Substitutions in an antibody Fv against ribosomal protein eS6

The target is small ribosomal subunit protein eS6 from Candidatus Bathyarchaeota.

Target sequence: MPVLIISDPENGTSRKVEIDDQRLRSLVGTRIGSTIDGAVAEMQGYKLKLTGGTDKDGIPMRPDVHGSVKTSVVLSGGVGYKPKNKGEKKRKMVRGNTVNTDTTYLNFTIVDKPKGRKKEEQEPEPEPEPEIDEEEVEEQE

Starting Fv, numbered sequentially along each chain: VH: QVQLVQSGAEVKKPGASVKVSCKASGYTFTSYYLNWVRQAPGQGLEWMGEIFLENGTTYYDEKFQGRVTMTRDTSISTAYMELSRLRSDDTAVYYCARGDDYSGLSLLYWGQGTTVTVSS VL: DIQMTQSPSFLSASVGDRVTITCRASQSIELVLAWYQQKPEKAPKRLIYKASILDSGVPSRFSGSGSGTEFTLTISSLQPEDFATYYCQQILNPPATFGQGTKLEIK

The predicted pose of the binder on its target:
């Protein structure tokens, strides 16, 4: 089940929105950093910025890796790798910055809200903390 | 509302460089990739590369790697494409292009094109 | 790199004809394909994105279909203003390659 995690930086809240595969297909080709219409999440009038995601195998998307497929890259840090020692690098499996049908967990941030909408919190759910992508991946040889 | 206005035509000699500008208006710098596409006379469209305007990250087609540099100046909403070591087969119209807010995928907004002529 | 092959390269048809242009990708691009129309000395105009979604202001006689590796652009009843060159493009994985183009001539 594809899931969107949508964070609201104004309120410090987030919500999960489950979508079907048809809606995920409408997001295919979206790249990290791009803004989309919130209609896919039934948030008409909102604009959402893709900030990251995870594929069905738990492999994280990385903004500086182009394309939509899994690949092995040498990392010095950032998404998918936290070095234990200063300056250490490891090869890690990551996913590119572009959504495809395998990237079933997608993180968005609200960057614009409907004009005239009041702070009636009819949709936001209280959540303990916003989800953050895991930066650890399996080491690849 | 979104407009991309490019710099004027250029005539260059082989071995020189050209720098084409693309000034954007009608949008805020929230999250966009800007693409450069060229078209030689009588030929098809050729994708050259892209730049993410927020942070300047680039991806170039390998045929231009080492000769092309794409940059931007966010303070004046302007992107640049510089092509060095020009050859006669670099004669083309050069376009900048950007996707829209709602699709995020393909090139809706195009500049008017900049003709670059490389001749001795 | 993903190669995009259009067929045919040239097409001649009469006003009122149904025209189909095919675009094939060397590997799956799911639905991340756009179609462009270009008239002489003009910038390309996007007609269709995500294989089948018509842009605002594009006449309903234009339609797109396909996914994966095979895609079509159809003009259901050709009009005189449809004389142009048509390009497909994939943008799922850079380089965001174009097809070589199909020049549509009106008889």
């Amino acid at each position: 089940m594809p899931v969107l995690i949508i964070s609201d930086p104004e309120n410090g809240t987030s919500r999960k929105v489950e979508i079907d595969d048809q809606r995920l297909r409408s997001l295919v080709g979206t790249r990290i950093g791009s803004t989309i219409d919130g209609a896919v999440a039934e948030m008409q009038g909102y604009k959402l910025k893709l900030t990251g995601g995870t594929d069905k195998d738990g492999i994280p998307m990385r903004p500086d890796v182009h394309g939509s497929v899994k690949t092995s890259v040498v990392l010095s840090g950032g998404v998918g790798y936290k070095p234990k020692n200063k300056g250490e690098k490891k090869r890690k499996m990551v996913r590119g910055n572009t959504v495809n049908t395998d990237t079933t967990y997608l993180n968005f941030t609200i960057v614009d809200k409907p004009k005239g909408r009041k702070k009636e919190e009819q949709e936001p759910e209280p959540e303990p903390e916003p989800e953050i992508d895991e930066e650890e991946v399996e080491e690849q040889e | 509302q979104v407009q991309l206005v490019q710099s004027g035509a250029e005539v260059k000699k082989p071995g020189a460089s050209v720098k084409v500008s693309c000034k954007a208006s009608g949008y805020t710098f929230t999250s966009y990739y800007l693409n450069w596409v060229r078209q030689a006379p009588g030929q098809g469209l050729e994708w050259m590369g892209e730049i993410f305007l927020e942070n300047g990250t680039t991806y170039y087609d390998e045929k231009f790697q080492g000769r092309v540099t794409m940059t931007r100046d966010t303070s004046i909403s302007t992107a640049y494409m510089e092509l060095s070591r020009l050859r006669s087969d670099d004669t083309a119209v050069y376009y900048c292009a950007r996707g829209d807010d709602y699709s995020g995928l393909s090139l809706l907004y195009w500049g008017q094109g900049t003709t670059v002529t490389v001749s001795s | 790199d993903i190669q995009m092959t259009q067929s045919p390269s040239f097409l001649s048809a009469s006003v009122g004809d149904r025209v189909t242009i095919t675009c094939r990708a060397s590997q799956s691009i799911e639905l991340v394909l756009a179609w462009y129309q270009q008239k002489p000395e003009k910038a390309p105009k996007r007609l269709i994105y995500k294989a089948s979604i018509l842009d605002s202001g594009v006449p309903s006689r234009f339609s797109g279909s396909g996914s994966g590796t095979e895609f079509t652009l159809t003009i259901s009843s050709l009009q005189p203003e449809d004389f142009a060159t048509y390009y497909c493009q994939q943008i799922l994985n850079p380089p965001a390659t174009f097809g070589q183009g199909t020049k549509l001539e009106i008889k």

Nothing here has been tested at the bench; the structures and all effects on binding are a model's predictions.

1. Heavy-chain S31Y, in CDR-H1, is predicted to stabilize the complex greatly. The serine hydrogen-bonds to the backbone of target Gly33 and rests against Ser34. Tyrosine reaches further, lying across target Thr35, Lys47, Val111 and Asp112 and hydrogen-bonding to the aspartate. The Fv also shifts: heavy-chain Asp101 now engages target Ile36 and the Asp37 backbone, and heavy-chain Tyr102 meets target Leu27. Some contacts are given up, including the hydrogen bond from heavy-chain Tyr33 to the target Ile32 backbone. The gain probably comes from both the surface the ring covers and the closer seating of CDR-H3. This design becomes the reference.

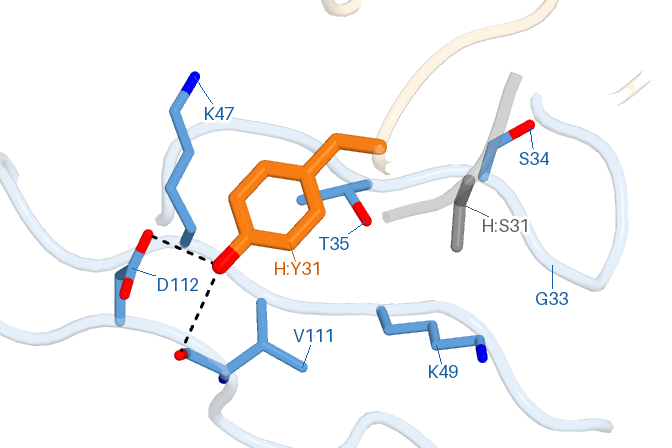
Heavy-chain S31Y near target Gly33, Thr35, Lys47, Val111 and Asp112, with the old side chain in gray, the new one in orange and target residues in blue. In every panel, a dashed line is a polar contact in that particular model; the text goes by what most predictions agree on, which may be fewer bonds.

2. With light-chain E30Y, in CDR-L1, predicted affinity is much lower. In the reference, the glutamate hydrogen-bonds to target Asn100. The tyrosine design cannot be placed reliably on the target, so there are no new contacts to interpret. The lost hydrogen bond and the bulk of the ring are both possible causes. Light-chain Glu30 stays.

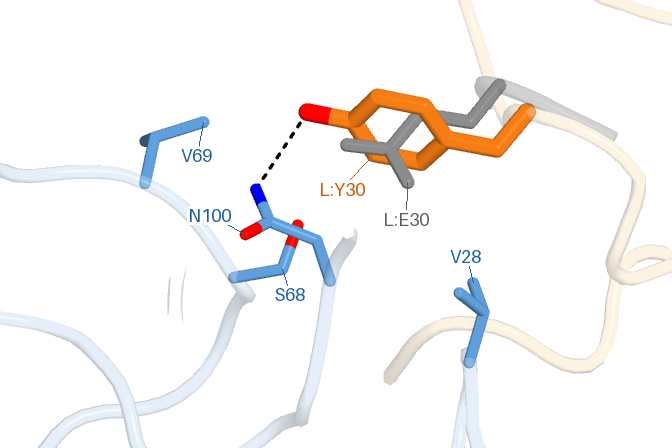
Light-chain E30Y with target Val28, Ser68, Val69 and Asn100.

3. Heavy-chain Y102E, in CDR-H3, is predicted to destabilize the complex severely. The tyrosine nestles among target Ser26, Leu27, Ile36, Ala39 and Val40 and hydrogen-bonds to the backbone at Asp37, Ala39 and Val40. Glutamate only grazes target Ile36, and the Fv moves so that the charge of heavy-chain Asp101 lies close to that of target Asp37. A largely nonpolar site beside an aspartate is probably a poor home for another carboxylate. The reference is unchanged.

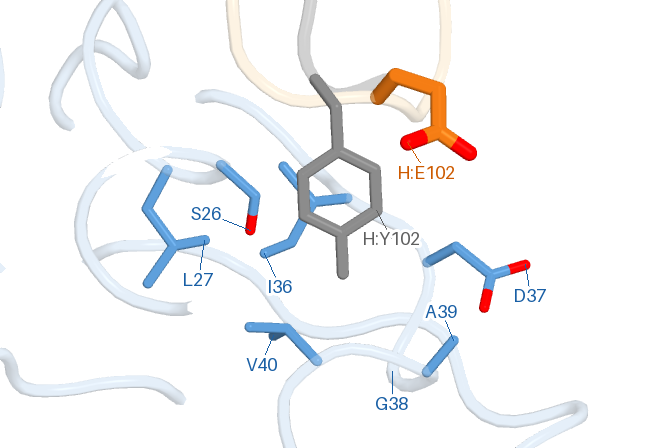
Heavy-chain Y102E with target Ser26, Leu27 and the stretch from Ile36 to Val40.

4. Heavy-chain Y31L gives a much lower predicted affinity than the reference. Leucine still touches target Val111, and its backbone hydrogen-bonds to target Thr35, but the tyrosine's contacts with target Lys47 and Asp112 are gone. As the Fv shifts, heavy-chain Asp101 and Tyr102 both lose their hydrogen bonds to the target Asp37 backbone. Hydrophobicity alone seems unable to replace the reach and polar tip of tyrosine, which is kept.

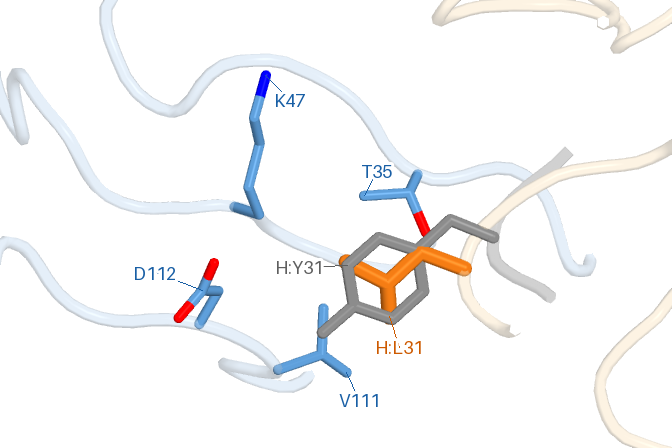
Heavy-chain Y31L beside target Thr35, Lys47, Val111 and Asp112.

5. Removing the same side chain with heavy-chain Y31G is predicted to destabilize the complex markedly. Glycine makes only glancing contact with target Gly33, Ser34 and Thr35. Heavy-chain Tyr33 recovers its bond to the target Ile32 backbone, but CDR-H3 again lets go of the target Asp37 backbone. Serine, leucine and glycine all fall far short, which suggests that the tyrosine helps position the neighboring loop as well as making its own contacts. The reference stands.

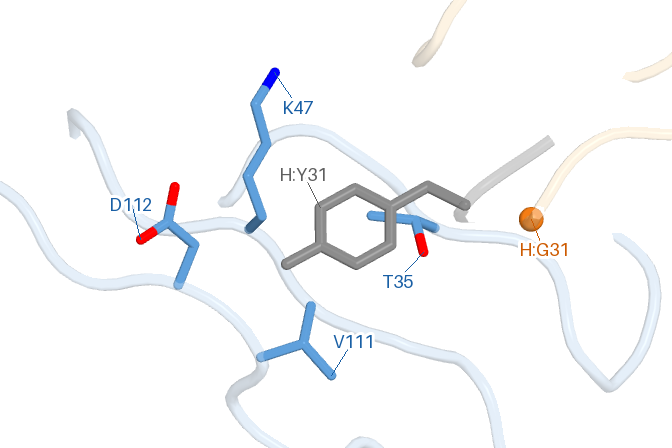
Heavy-chain Y31G beside target Thr35, Lys47, Val111 and Asp112.

6. Predicted affinity is lower with heavy-chain D101E, in CDR-H3. The aspartate sits against target Ile36, hydrogen-bonds to the Asp37 backbone and forms a salt bridge with target Lys47. Glutamate preserves the salt bridge, but it loses the backbone bond and brings its charge close to target Asp37. Next door, heavy-chain Tyr102 comes away from target Leu27 and Ile36. The extra methylene appears to make the side chain too long for this site, so the aspartate is retained.

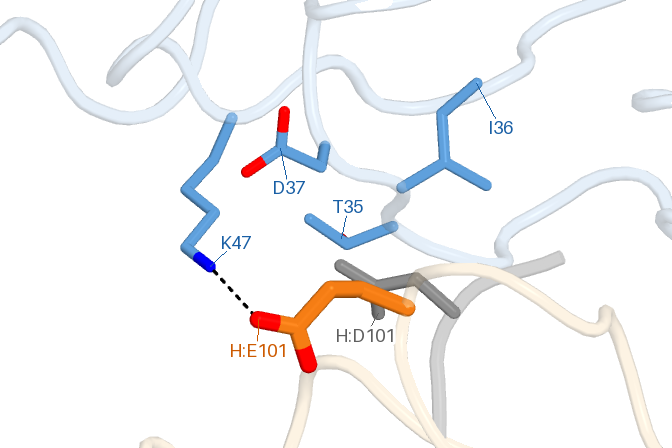
Heavy-chain D101E with target Thr35, Ile36, Asp37 and Lys47.

7. Heavy-chain E50I, in CDR-H2, is predicted to destabilize the complex strongly. The glutamate forms a salt bridge with target Arg31, a residue that heavy-chain Tyr33 also contacts. Isoleucine cannot balance that positive charge, which is a plausible cause, although the model finds no dependable binding orientation from which to judge. The substitution is not carried forward.

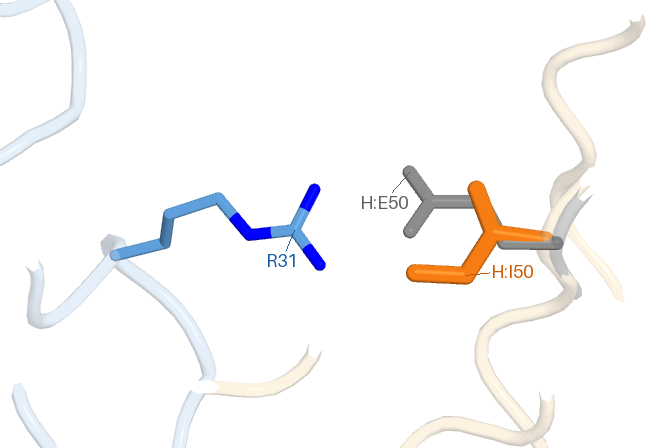
Heavy-chain E50I near target Arg31, with the variant laid onto the earlier design's pose.

8. A smaller residue at the same position, heavy-chain E50A, also leaves predicted affinity far lower. The salt bridge to target Arg31 is again impossible, and the placement of the Fv is again uncertain. Since small and branched nonpolar side chains both fare so badly, the missing carboxylate is a likelier explanation than crowding. Heavy-chain Glu50 remains.

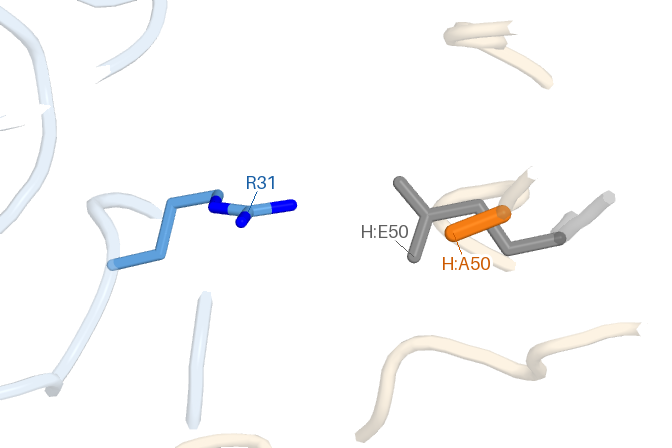
Heavy-chain E50A near target Arg31.

9. Heavy-chain D101T brings a large drop in predicted affinity. Threonine lies against target Thr35 and Ile36, but makes neither the aspartate's salt bridge to target Lys47 nor its hydrogen bond to the Asp37 backbone. The Fv moves, and heavy-chain Tyr102 loses contact with target Leu27 and Ile36, along with its bond to the Ala39 backbone. Packing apparently cannot make up for the polar interactions of the acid, and the reference is kept.

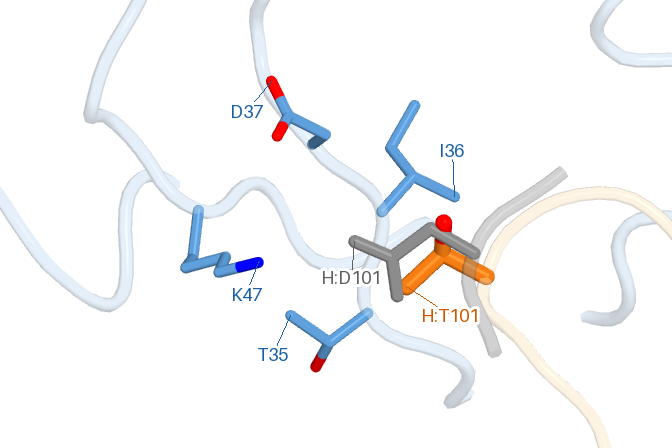
Heavy-chain D101T with target Thr35, Ile36, Asp37 and Lys47.

10. Heavy-chain Y102L is predicted to destabilize the complex. Leucine merely brushes target Ser26, whereas tyrosine also reaches target Leu27, Ile36, Ala39 and Val40 and bonds to the backbone there. The penalty is smaller than for glutamate, perhaps because leucine adds no charge, but neither replacement fills the site. The tyrosine stays.

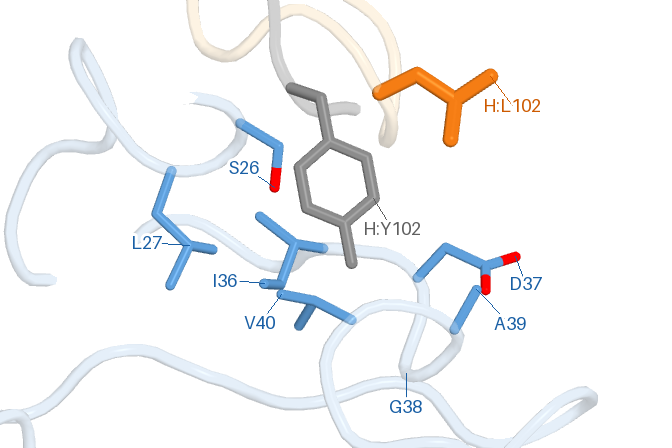
Heavy-chain Y102L with target Ser26, Leu27, Ile36, Asp37, Ala39 and Val40.

11. Reversing a charge with heavy-chain D101R makes predicted affinity much lower. Where aspartate pairs with target Lys47, arginine sets a positive charge beside it. The Fv shifts, separating heavy-chain Tyr31 from target Val111, and heavy-chain Tyr102 from target Leu27 and the Asp37 backbone. Losing the acid, with repulsion added, probably unsettles both tyrosines. The reference does not change.

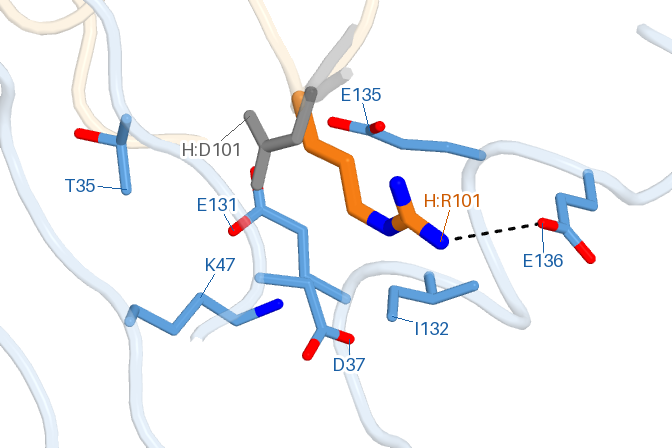
Heavy-chain D101R near target Thr35, Asp37, Lys47, Glu131 and Glu135, with the old binder laid onto the new pose.

12. Light-chain K50E, in CDR-L2, is predicted to destabilize the complex greatly. The lysine hydrogen-bonds to the backbone of target Ser26 and Val28, at the end of a short helix. Glutamate only skims target Arg25 and Val28, and CDR-H3 loses some of its contacts too. Exposed carbonyls at the C-terminal end of a helix suit a positively charged donor, and a carboxylate would be expected to repel them. Light-chain Lys50 is retained.

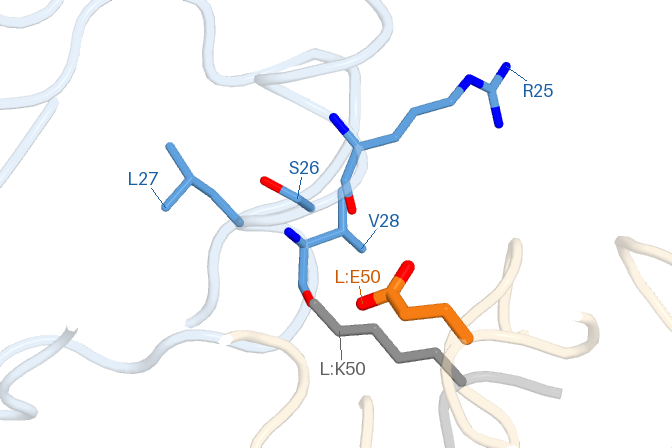
Light-chain K50E beside target Arg25, Ser26, Leu27 and Val28.

13. With light-chain L31F, in CDR-L1, predicted affinity is higher. In the reference, the leucine has no consistent contact with the target. Phenylalanine settles against target Arg25 and Val28. The longer, flatter side chain probably closes a gap, reaching the valine and the aliphatic part of the arginine. This design, which also carries heavy-chain S31Y, becomes the reference.

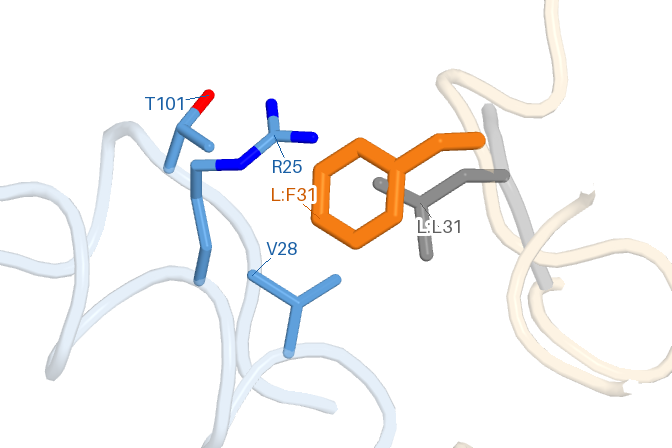
Light-chain L31F with target Arg25, Val28 and Thr101.

14. Heavy-chain D101K is predicted to destabilize the complex severely. In the new reference, the aspartate contacts target Ile36 and hydrogen-bonds to the Asp37 backbone, though its salt bridge to target Lys47 is no longer seen. Lysine trades these contacts for packing and a salt bridge with target Asp37, while heavy-chain Tyr102 pulls away from target Ser26, Leu27 and Ile36. The new ion pair seems not to repay those losses. Every replacement tried for heavy-chain Asp101 forfeits the backbone bond and disturbs the adjacent tyrosine, which suggests that local geometry matters alongside charge. The aspartate stays.

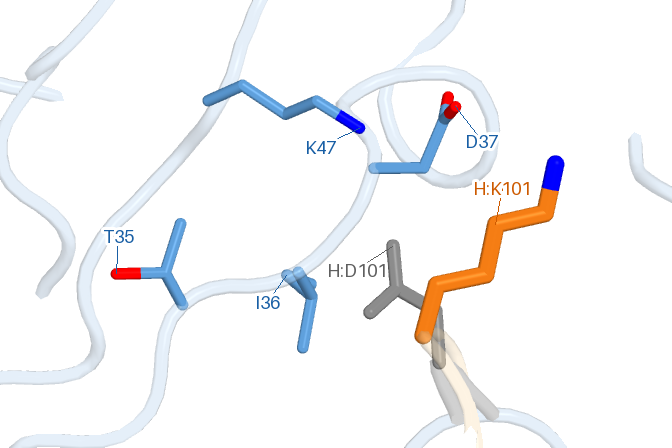
Heavy-chain D101K with target Thr35, Ile36, Asp37 and Lys47.

15. Heavy-chain L105Q, in CDR-H3, is predicted to stabilize the complex. The leucine leans on target Arg31. Glutamine keeps that contact and adds a hydrogen bond to the backbone of target Gly29. Its amide likely satisfies a polar group in this target loop that leucine cannot. The substitution is carried into the reference.

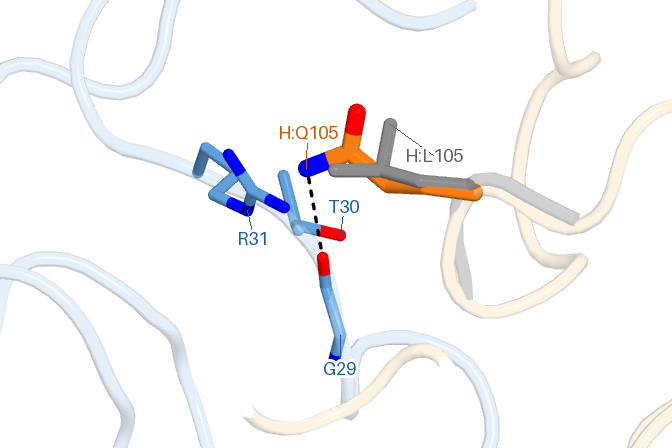
Heavy-chain L105Q beside target Gly29, Thr30 and Arg31.

The best design of the series combines heavy-chain S31Y and L105Q with light-chain L31F. Its predicted affinity is much higher than that of the starting Fv, and its interface is modeled with confidence.

Final Fv: VH: QVQLVQSGAEVKKPGASVKVSCKASGYTFTYYYLNWVRQAPGQGLEWMGEIFLENGTTYYDEKFQGRVTMTRDTSISTAYMELSRLRSDDTAVYYCARGDDYSGQSLLYWGQGTTVTVSS VL: DIQMTQSPSFLSASVGDRVTITCRASQSIEFVLAWYQQKPEKAPKRLIYKASILDSGVPSRFSGSGSGTEFTLTISSLQPEDFATYYCQQILNPPATFGQGTKLEIK

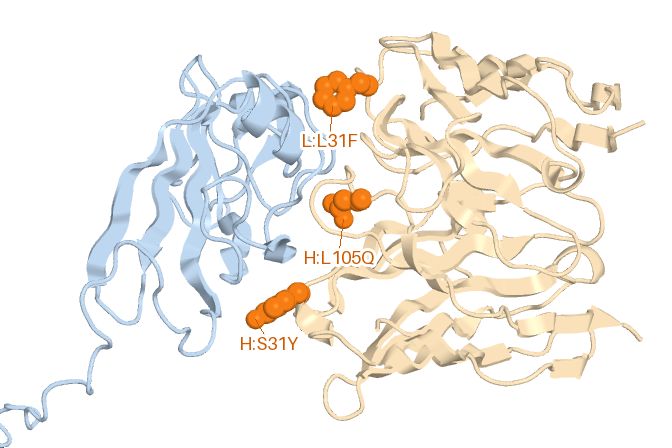
The whole final complex, with the target in pale blue, the Fv in pale orange and the side chains that differ from the start as orange spheres.

Against this target, the predictions favor an interface built around tyrosines at heavy-chain positions 31 and 102. The first covers target Thr35, Lys47 and Val111. The second fills the site lined by target Leu27, Ile36, Ala39 and Val40 and hydrogen-bonds to its backbone. Among the charged residues, they favor a short acid at heavy-chain 101 for the target Asp37 backbone, glutamate at heavy-chain 50 opposite target Arg31, and lysine at light-chain 50 for the backbone around target Ser26. Glutamate is also preferred to tyrosine at light-chain 30, near target Asn100, though the structural reason is less certain.

Smaller predicted gains come from an aromatic ring at light-chain 31, against target Arg25 and Val28, and from an amide at heavy-chain 105 that reaches the target Gly29 backbone. The predictions disfavor shrinking either tyrosine, leaving target Arg31 without an acidic partner, reversing the charge of light-chain Lys50, and making heavy-chain Asp101 longer, neutral or positive, even when the change offers a new salt bridge.